# Substitutions in a minibinder against a DUF433 domain-containing protein

The target is a DUF433 domain-containing protein from Cyanophyceae.

Target sequence: MTFTIDNPVTWQYLEIDAQNRAKIVDSRVFVSQLIQEKHAHGWSPEELHFQHPEISLAAIYSALSYYYTYQPQIDAQIAQEQQTIQALQADLIQMGVGHHSSNFKQKIQAKRG

Starting minibinder sequence: SLSNEEQLKIFREDSSYILNLVIKANRKAGSDDGKEIEEIRKILGDDDVDELEFFKAAKRLAKIAEKLAPVIVELLNQ

Co-folded model of the target and the binder:
């Protein structure tokens, strides 16, 4: 026996776009950012709240619920974003950004000739 | 080796330093990059901007700095 839930799900505390990207209401923090922090540090939801006191614990639990509901899609989005960030960081390092200001000065002076 | 958080802090510090140089160099050179520099300044000065948007803006800044390199070198030498 199967059944269908016909009503759309409303995610309290989240703003969700057409691509299922979710952001905490009244903030610029994405669910994907919270998940990455949680996994990188091994944080509980309560520790996430401590680190983001502007985000209620209720909003954090809504973000976690949303993540586990769409986990394969969100994991793919995180992986793609991480690859893009890594490429940008590599480009910046090649341009002399991201080590120390003396490295930038050295790189910019070399481009002068 | 540096953690991801430590590396991000260095990127933020370098970008702030370079932004100040680029602003001064653009004014001295009379370059037409002022609008793009102001857009970059708003993104880099926003504590809540996500990392992807930060690094995109930082790369845009670095490209302008390369364009203005002769003027930046003059500024650094007094």
């Amino acid at each position: 026996m199967t059944f269908t839930i016909d009503n759309p799900v409303t995610w309290q505390y989240l703003e969700i776009d057409a691509q299922n990207r979710a952001k905490i209401v009244d903030s610029r923090v994405f669910v994907s950012q919270l998940i990455q922090e949680k996994h990188a540090h091994g944080w509980s939801p309560e520790e996430l709240h401590f680190q983001h006191p502007e985000i209620s614990l209720a909003a954090i639990y809504s973000a976690l619920s949303y993540y586990y509901t769409y986990q394969p899609q969100i994991d793919a989005q995180i992986a793609q974003e991480q690859q893009t960030i890594q490429a940008l960081q590599a480009d910046l390092i090649q341009m002399g950004v991201g080590h120390h200001s003396s490295n930038f000065k050295q790189k910019i002076q070399a481009k002068r000739g | 080796s540096l953690s991801n958080e430590e590396q991000l802090k260095i990127f933020r510090e370098d970008s702030s330093y370079i932004l100040n140089l680029v602003i001064k160099a653009n004014r001295k050179a009379g370059s037409d990059d002022g609008k793009e520099i102001e857009e970059i300044r708003k993104i880099l000065g926003d504590d809540d901007v996500d990392e992807l948007e930060f690094f995109k803006a930082a790369k845009r800044l670095a490209k302008i700095a390369e364009k203005l390199a002769p003027v930046i070198v003059e500024l650094l030498n007094q």

All structures and binding effects described here are predicted by computation, and none is measured.

## Trial 1

The binder receives p.Phe11His, p.Asp48Ile and p.Lys59His. Its Phe11, in helix 1, lies against target Gln89, Leu92, Ile93, Val97 and Gly98. Its loop residue Asp48 grazes target Arg28, while Lys59, in helix 3, touches target Leu88 and forms a salt bridge with Asp91.

The result is a large predicted loss, and the starting design stays. The variant cannot be placed reliably on the target. A more polar side chain in a hydrophobic patch and a weakened salt bridge are plausible causes, but their effects are not separated.

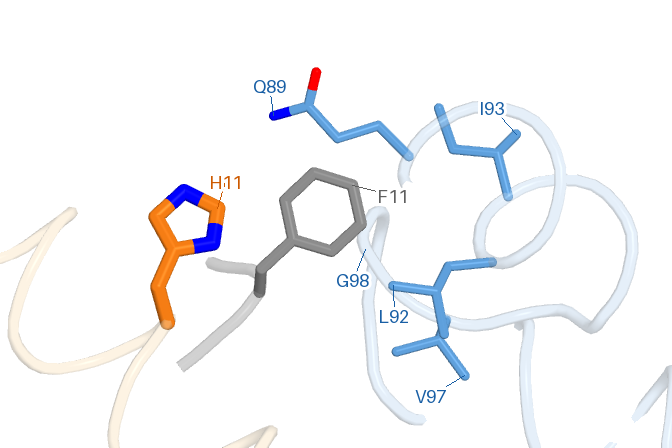
The p.Phe11His variant is laid onto the earlier pose, with the old side chain gray, the new one orange, and target Gln89, Leu92, Ile93, Val97 and Gly98 blue. Here and below, any dashes link polar atoms that lie close in one sampled model; the text goes by what most predictions agree on, which may be fewer bonds.

## Trial 2

In helix 3, p.Ala62Met lengthens a side chain that touches only target Met95. It is computed to be favorable and is carried forward.

Methionine reaches target Val97 and Phe104 as well as Met95, probably filling hydrophobic space that alanine leaves empty. Nearby, binder Asp14 takes over from Ile18 against target Val97, and binder Ala65 loses target Phe104.

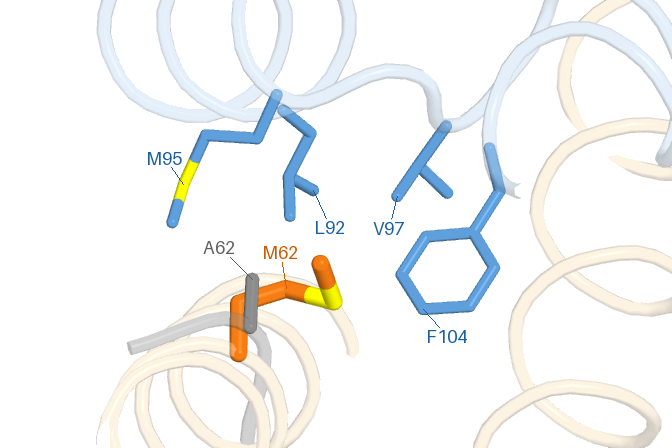
The p.Ala62Met site is shown with target Leu92, Met95, Val97 and Phe104.

## Trial 3

Further along helix 3, p.Ile72Met replaces a residue resting on target Phe104 and Ile108. A predicted loss follows, so isoleucine stays.

Methionine retains only Phe104. Target Ile108 also loses binder Ala69, though it gains Leu76, and binder Leu21 and Glu66 lose packing against target Phe104 and Lys111, respectively. A branched side chain may fit here better than a flexible one.

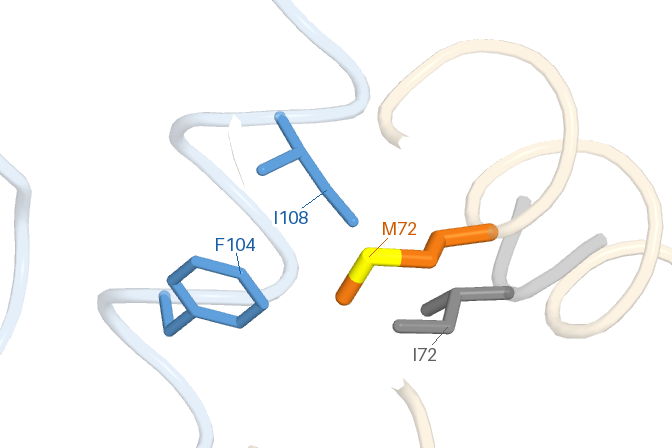
Target Phe104 and Ile108 appear beside p.Ile72Met.

## Trial 4

The substitution p.Phe55Trp enlarges a helix 3 ring that contacts target Ile85, Leu88, Gln89 and Leu92. It is computed to be strongly unfavorable and is dropped.

Tryptophan keeps the same partners, while binder Glu51 gains target Ile85 and binder Leu21 loses target Phe104. These contacts hardly explain so large an effect, although the bigger ring may crowd the target helix.

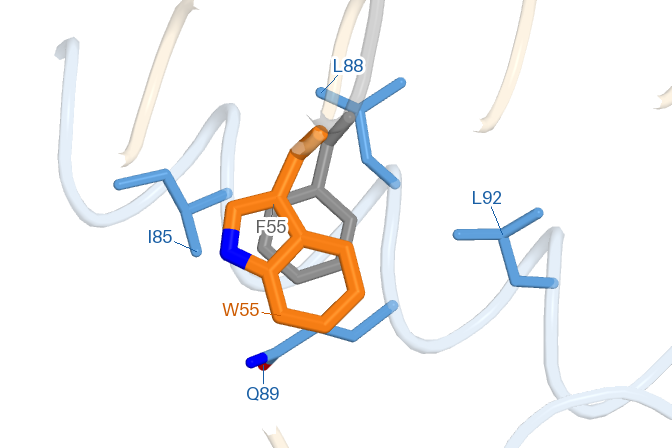
The p.Phe55Trp site appears with target Ile85, Leu88, Gln89 and Leu92.

## Trial 5

In the loop before helix 3, p.Val49Trp replaces a residue that only brushes target Arg28. Predicted binding is essentially unchanged, and valine is retained.

Tryptophan finds no lasting partner. The pose shifts, separating binder Leu21 from target Phe104 and binder Glu66 from target Lys111. Extra bulk here seems to have nothing to rest against.

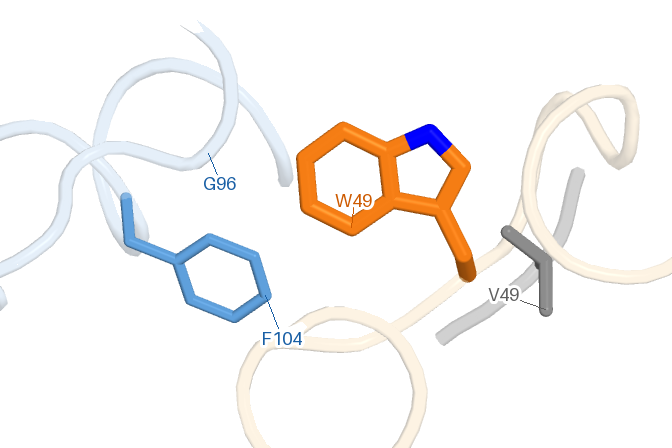
The old binder is laid onto the p.Val49Trp pose, with target Gly96 and Phe104 drawn.

## Trial 6

With p.Phe55Leu, an aliphatic side chain replaces the ring facing target Ile85, Leu88, Gln89 and Leu92. The computed effect is neutral, so the best design so far stands.

Leucine keeps all these partners except Leu92, and binder Glu51 gains a hydrogen bond to target Gln89. The site apparently tolerates a smaller hydrophobic residue more readily than a larger one.

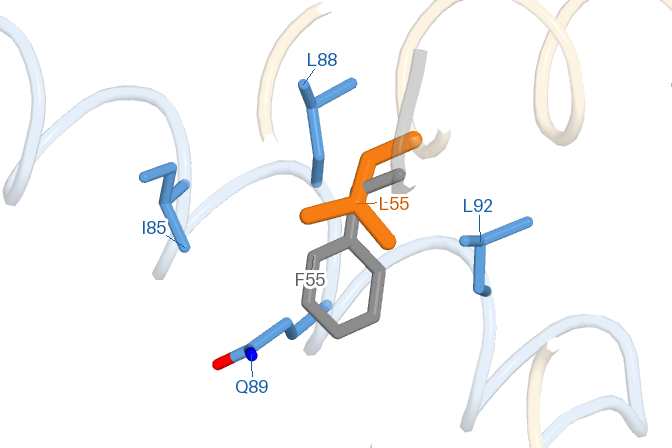
Target Ile85, Leu88, Gln89 and Leu92 are drawn around p.Phe55Leu.

## Trial 7

This trial combines p.Ser16Ala, p.Asp48Lys and p.Ile72Val. Binder Ser16, in helix 1, has no consistent target partner. In the best design so far, Asp48 touches target Arg28 and makes a backbone hydrogen bond to it, while binder Ile72 meets target Phe104 and Ile108.

Neither gain nor loss is predicted, and none is kept. Ala16 stays off the interface, Val72 retains both partners, consistent with branching suiting that position, and Lys48 pairs with target Glu54. Losing the binder's Asp14 contact with target Val97 and its Glu66 salt bridge with target Lys111 may offset that pairing.

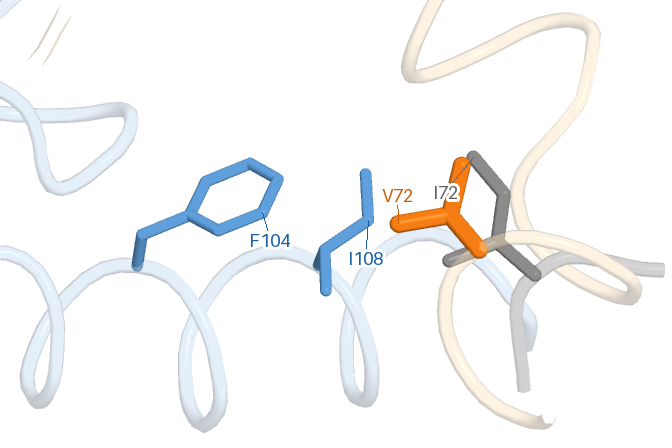
The p.Ile72Val site is shown with target Phe104 and Ile108.

## Trial 8

In helix 3, p.Lys59Arg exchanges the cation that touches target Leu88 and pairs with Asp91. It is computed to be neutral, and lysine stays. Arginine reproduces both interactions, suggesting that either long, positive side chain serves.

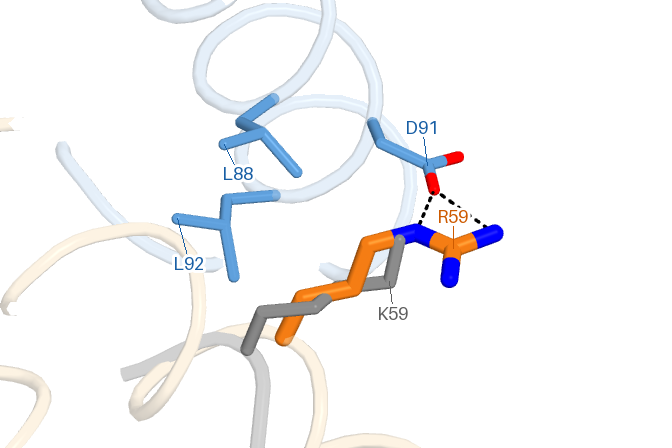
Target Leu88, Asp91 and Leu92 appear with p.Lys59Arg.

## Trial 9

Here p.Ile10Tyr accompanies p.Asn77Met. Binder Ile10, in helix 1, lies on target loop residues Gly98 and His99, and binder Asn77, ending helix 3, grazes target Gln109.

Predicted binding is about the same, and neither is adopted. The binder sits differently, however, with Tyr10 lacking a stable partner and Met77 brushing target Gln80. The tie therefore says little about how tyrosine fits the original site.

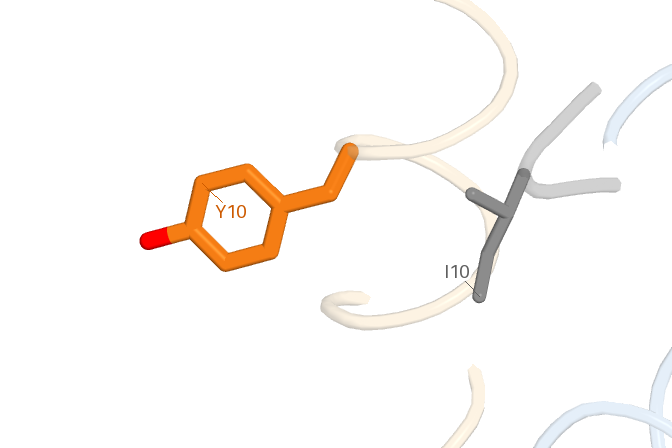
The old binder is laid onto the new pose at p.Ile10Tyr, with no target residue near enough to draw.

## Trial 10

The substitution p.Tyr17Leu removes a helix 1 ring that leans on target Ser101. The predicted loss is large, and tyrosine remains. Leucine makes no persistent target contact, perhaps because it lacks the ring's reach and flat surface.

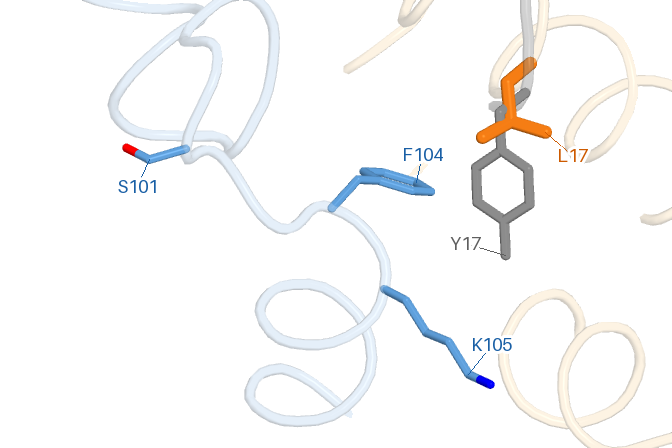
The p.Tyr17Leu site appears with target Ser101, Phe104 and Lys105.

## Trial 11

Helix 1 receives p.Ile10Leu, p.Ser15Met and p.Tyr17Leu. Its Ile10 contacts target Gly98 and His99, its Ser15 skims target Val97, and its Tyr17 meets target Ser101.

The set is computed to be unfavorable and is discarded. Leu10 keeps its partners, Met15 settles against target Val97, and Leu17 grazes target Lys105. Binder Glu51 gains target Ile85, while binder Glu66 loses packing against target Lys111. The loss is milder than with p.Tyr17Leu alone, so the other substitutions may partly compensate.

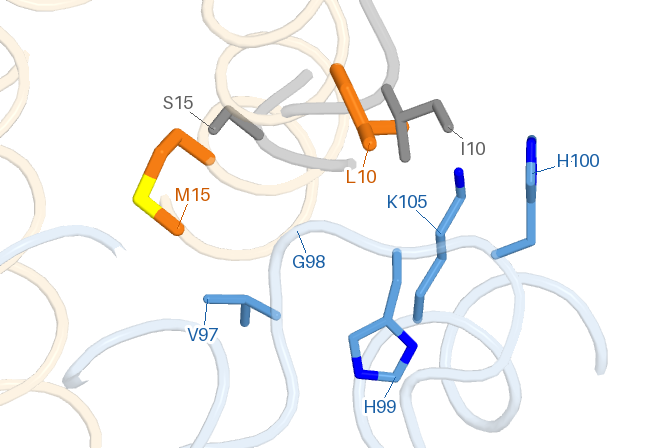
Both p.Ile10Leu and p.Ser15Met are shown with target Val97, Gly98, His99, His100 and Lys105.

## Trial 12

This trial pairs p.Ile18Met with p.Asp48Leu. Binder Ile18, in helix 1, touches target Phe104, and binder Asp48 has its backbone hydrogen bond to target Arg28.

A large predicted loss leaves the best design so far in place. The pose shifts, Met18 disengages and Leu48 only skims target Arg28. Target Phe104 also loses binder Leu21 and Met62, and target Lys111 loses packing with binder Glu66. Uncovering Phe104 is a likely cost, though neither substitution is tested alone.

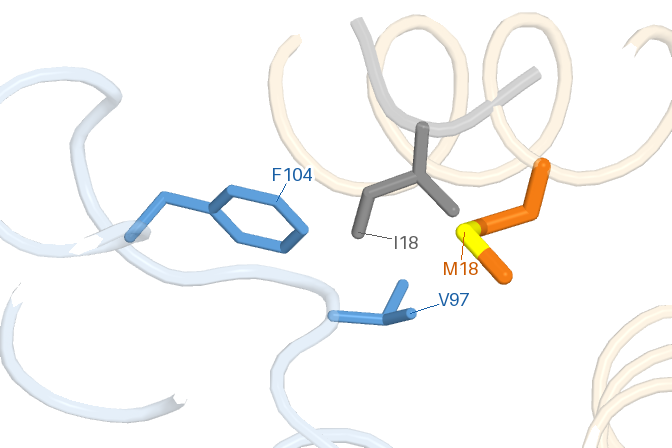
Target Val97 and Phe104 are drawn beside p.Ile18Met.

## Trial 13

The binder receives p.Asp32Pro, p.Lys42Glu and p.Asp48Lys. Neither Asp32, in a loop, nor Lys42, in helix 2, consistently touches the target, whereas Asp48 engages target Arg28.

The combination brings a predicted gain, and all three are carried forward. Pro32 stays off the interface, Glu42 replaces binder Asp46 in a salt bridge with target Arg28, and Lys48 makes a backbone hydrogen bond to target Gln33. Binder Glu53 now pairs with target Arg21 and touches Phe30, and binder Glu51 meets target Ile85. Better charge matching with the arginines may explain the gain, but no single substitution can be credited.

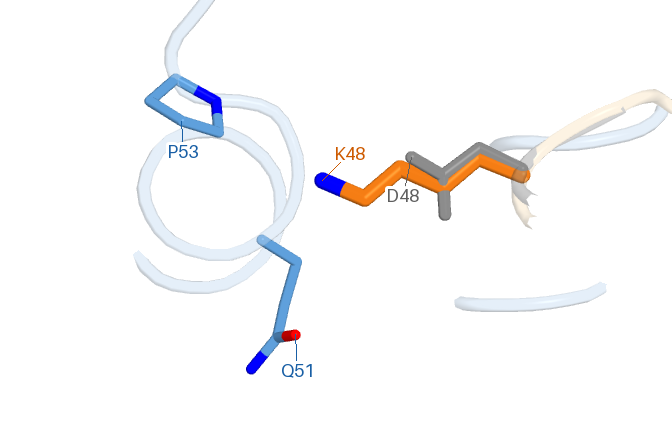
The old binder is laid onto the new pose at p.Asp48Lys, with target Gln51 and Pro53 drawn.

## Trial 14

Here p.Ile10Val shortens the residue on target Gly98 and His99, and p.Asp46Asn neutralizes a loop residue that now only brushes target Arg28. The pair is computed to be unfavorable and is not kept.

Val10 adds target His100, and Asn46 remains marginal. However, binder Glu42 loses its salt bridge with target Arg28, and binder Glu51 loses target Ile85. Reduced negative charge near Arg28 may matter, though the valine could also contribute.

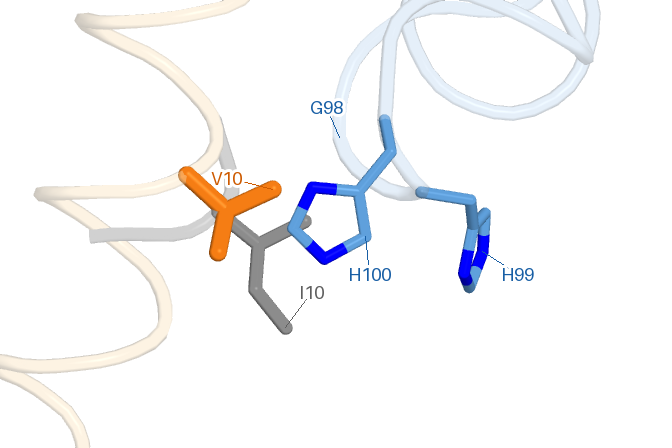
The p.Ile10Val site appears with target Gly98, His99 and His100.

## Trial 15

Helix 1 receives p.Tyr17Phe and p.Lys24Glu. Its Tyr17 now just grazes target Phe104, and its Lys24 has no regular partner. The pair is computed to be favorable, and both join the best design so far.

Phe17 keeps the glancing contact, Glu24 finds none, and binder Leu21 loses target Phe104. The contacts do not explain the gain, but the tyrosine hydroxyl appears dispensable.

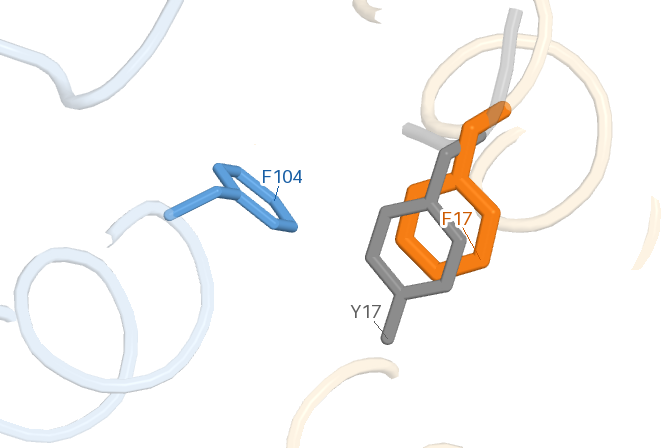
Target Phe104 is shown with p.Tyr17Phe.

## Trial 16

This trial combines p.Asp14Ser and p.Glu53Arg. Binder Asp14, in helix 1, touches target Val97 and hydrogen-bonds to the Gly98 backbone. Binder Glu53, in helix 3, pairs with target Arg21 and rests on Phe30.

The predicted loss is large, and both are rejected. In a different pose, Ser14 meets target Met95 and Arg53 lacks a stable partner. Repulsion from target Arg21, the lost hydrogen bond, or both may be responsible.

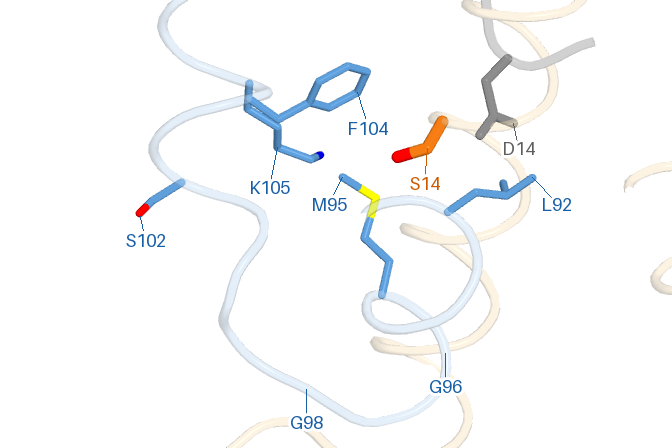
The p.Asp14Ser site appears with target residues including Met95, Gly98 and Phe104.

## What the target wants from a binder

The overall best design carries p.Tyr17Phe, p.Lys24Glu, p.Asp32Pro, p.Lys42Glu, p.Asp48Lys and p.Ala62Met, a large predicted gain over the start.

Final sequence: SLSNEEQLKIFREDSSFILNLVIEANRKAGSPDGKEIEEIREILGDDKVDELEFFKAAKRLMKIAEKLAPVIVELLNQ

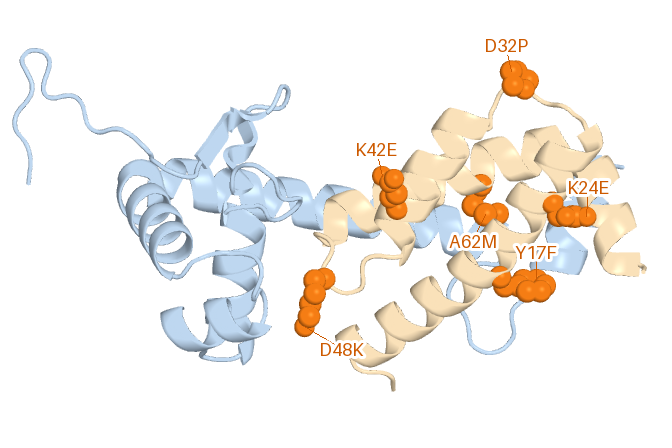
The final complex shows the target in pale blue, the binder in pale orange and the substituted side chains as orange spheres.

The predictions favor hydrophobic coverage of the target from Ile85 to Ile108. Binder Phe11, Leu52 and Phe55 cover the first part of this stretch, and binder Ile18, Met62 and Ile72 gather around target Phe104. On the binder, position 62 prefers methionine to alanine, 55 accepts phenylalanine or leucine, 72 appears to suit a branched residue, and 17 an aromatic ring.

Around this core, the favored designs match charges: lysine or arginine at binder position 59 faces target Asp91, binder Glu42 faces target Arg28, and binder Asp50 and Glu53 face target Arg21. Binder Asp14 holds the target backbone at Gly98.

The predictions argue against tryptophan at binder position 55, methionine at 72 and leucine at 17. Less certainly, because the evidence comes from combined substitutions, they also discourage disturbing binder Phe11, Asp14 or Ile18, or removing negative charge near the target's arginines.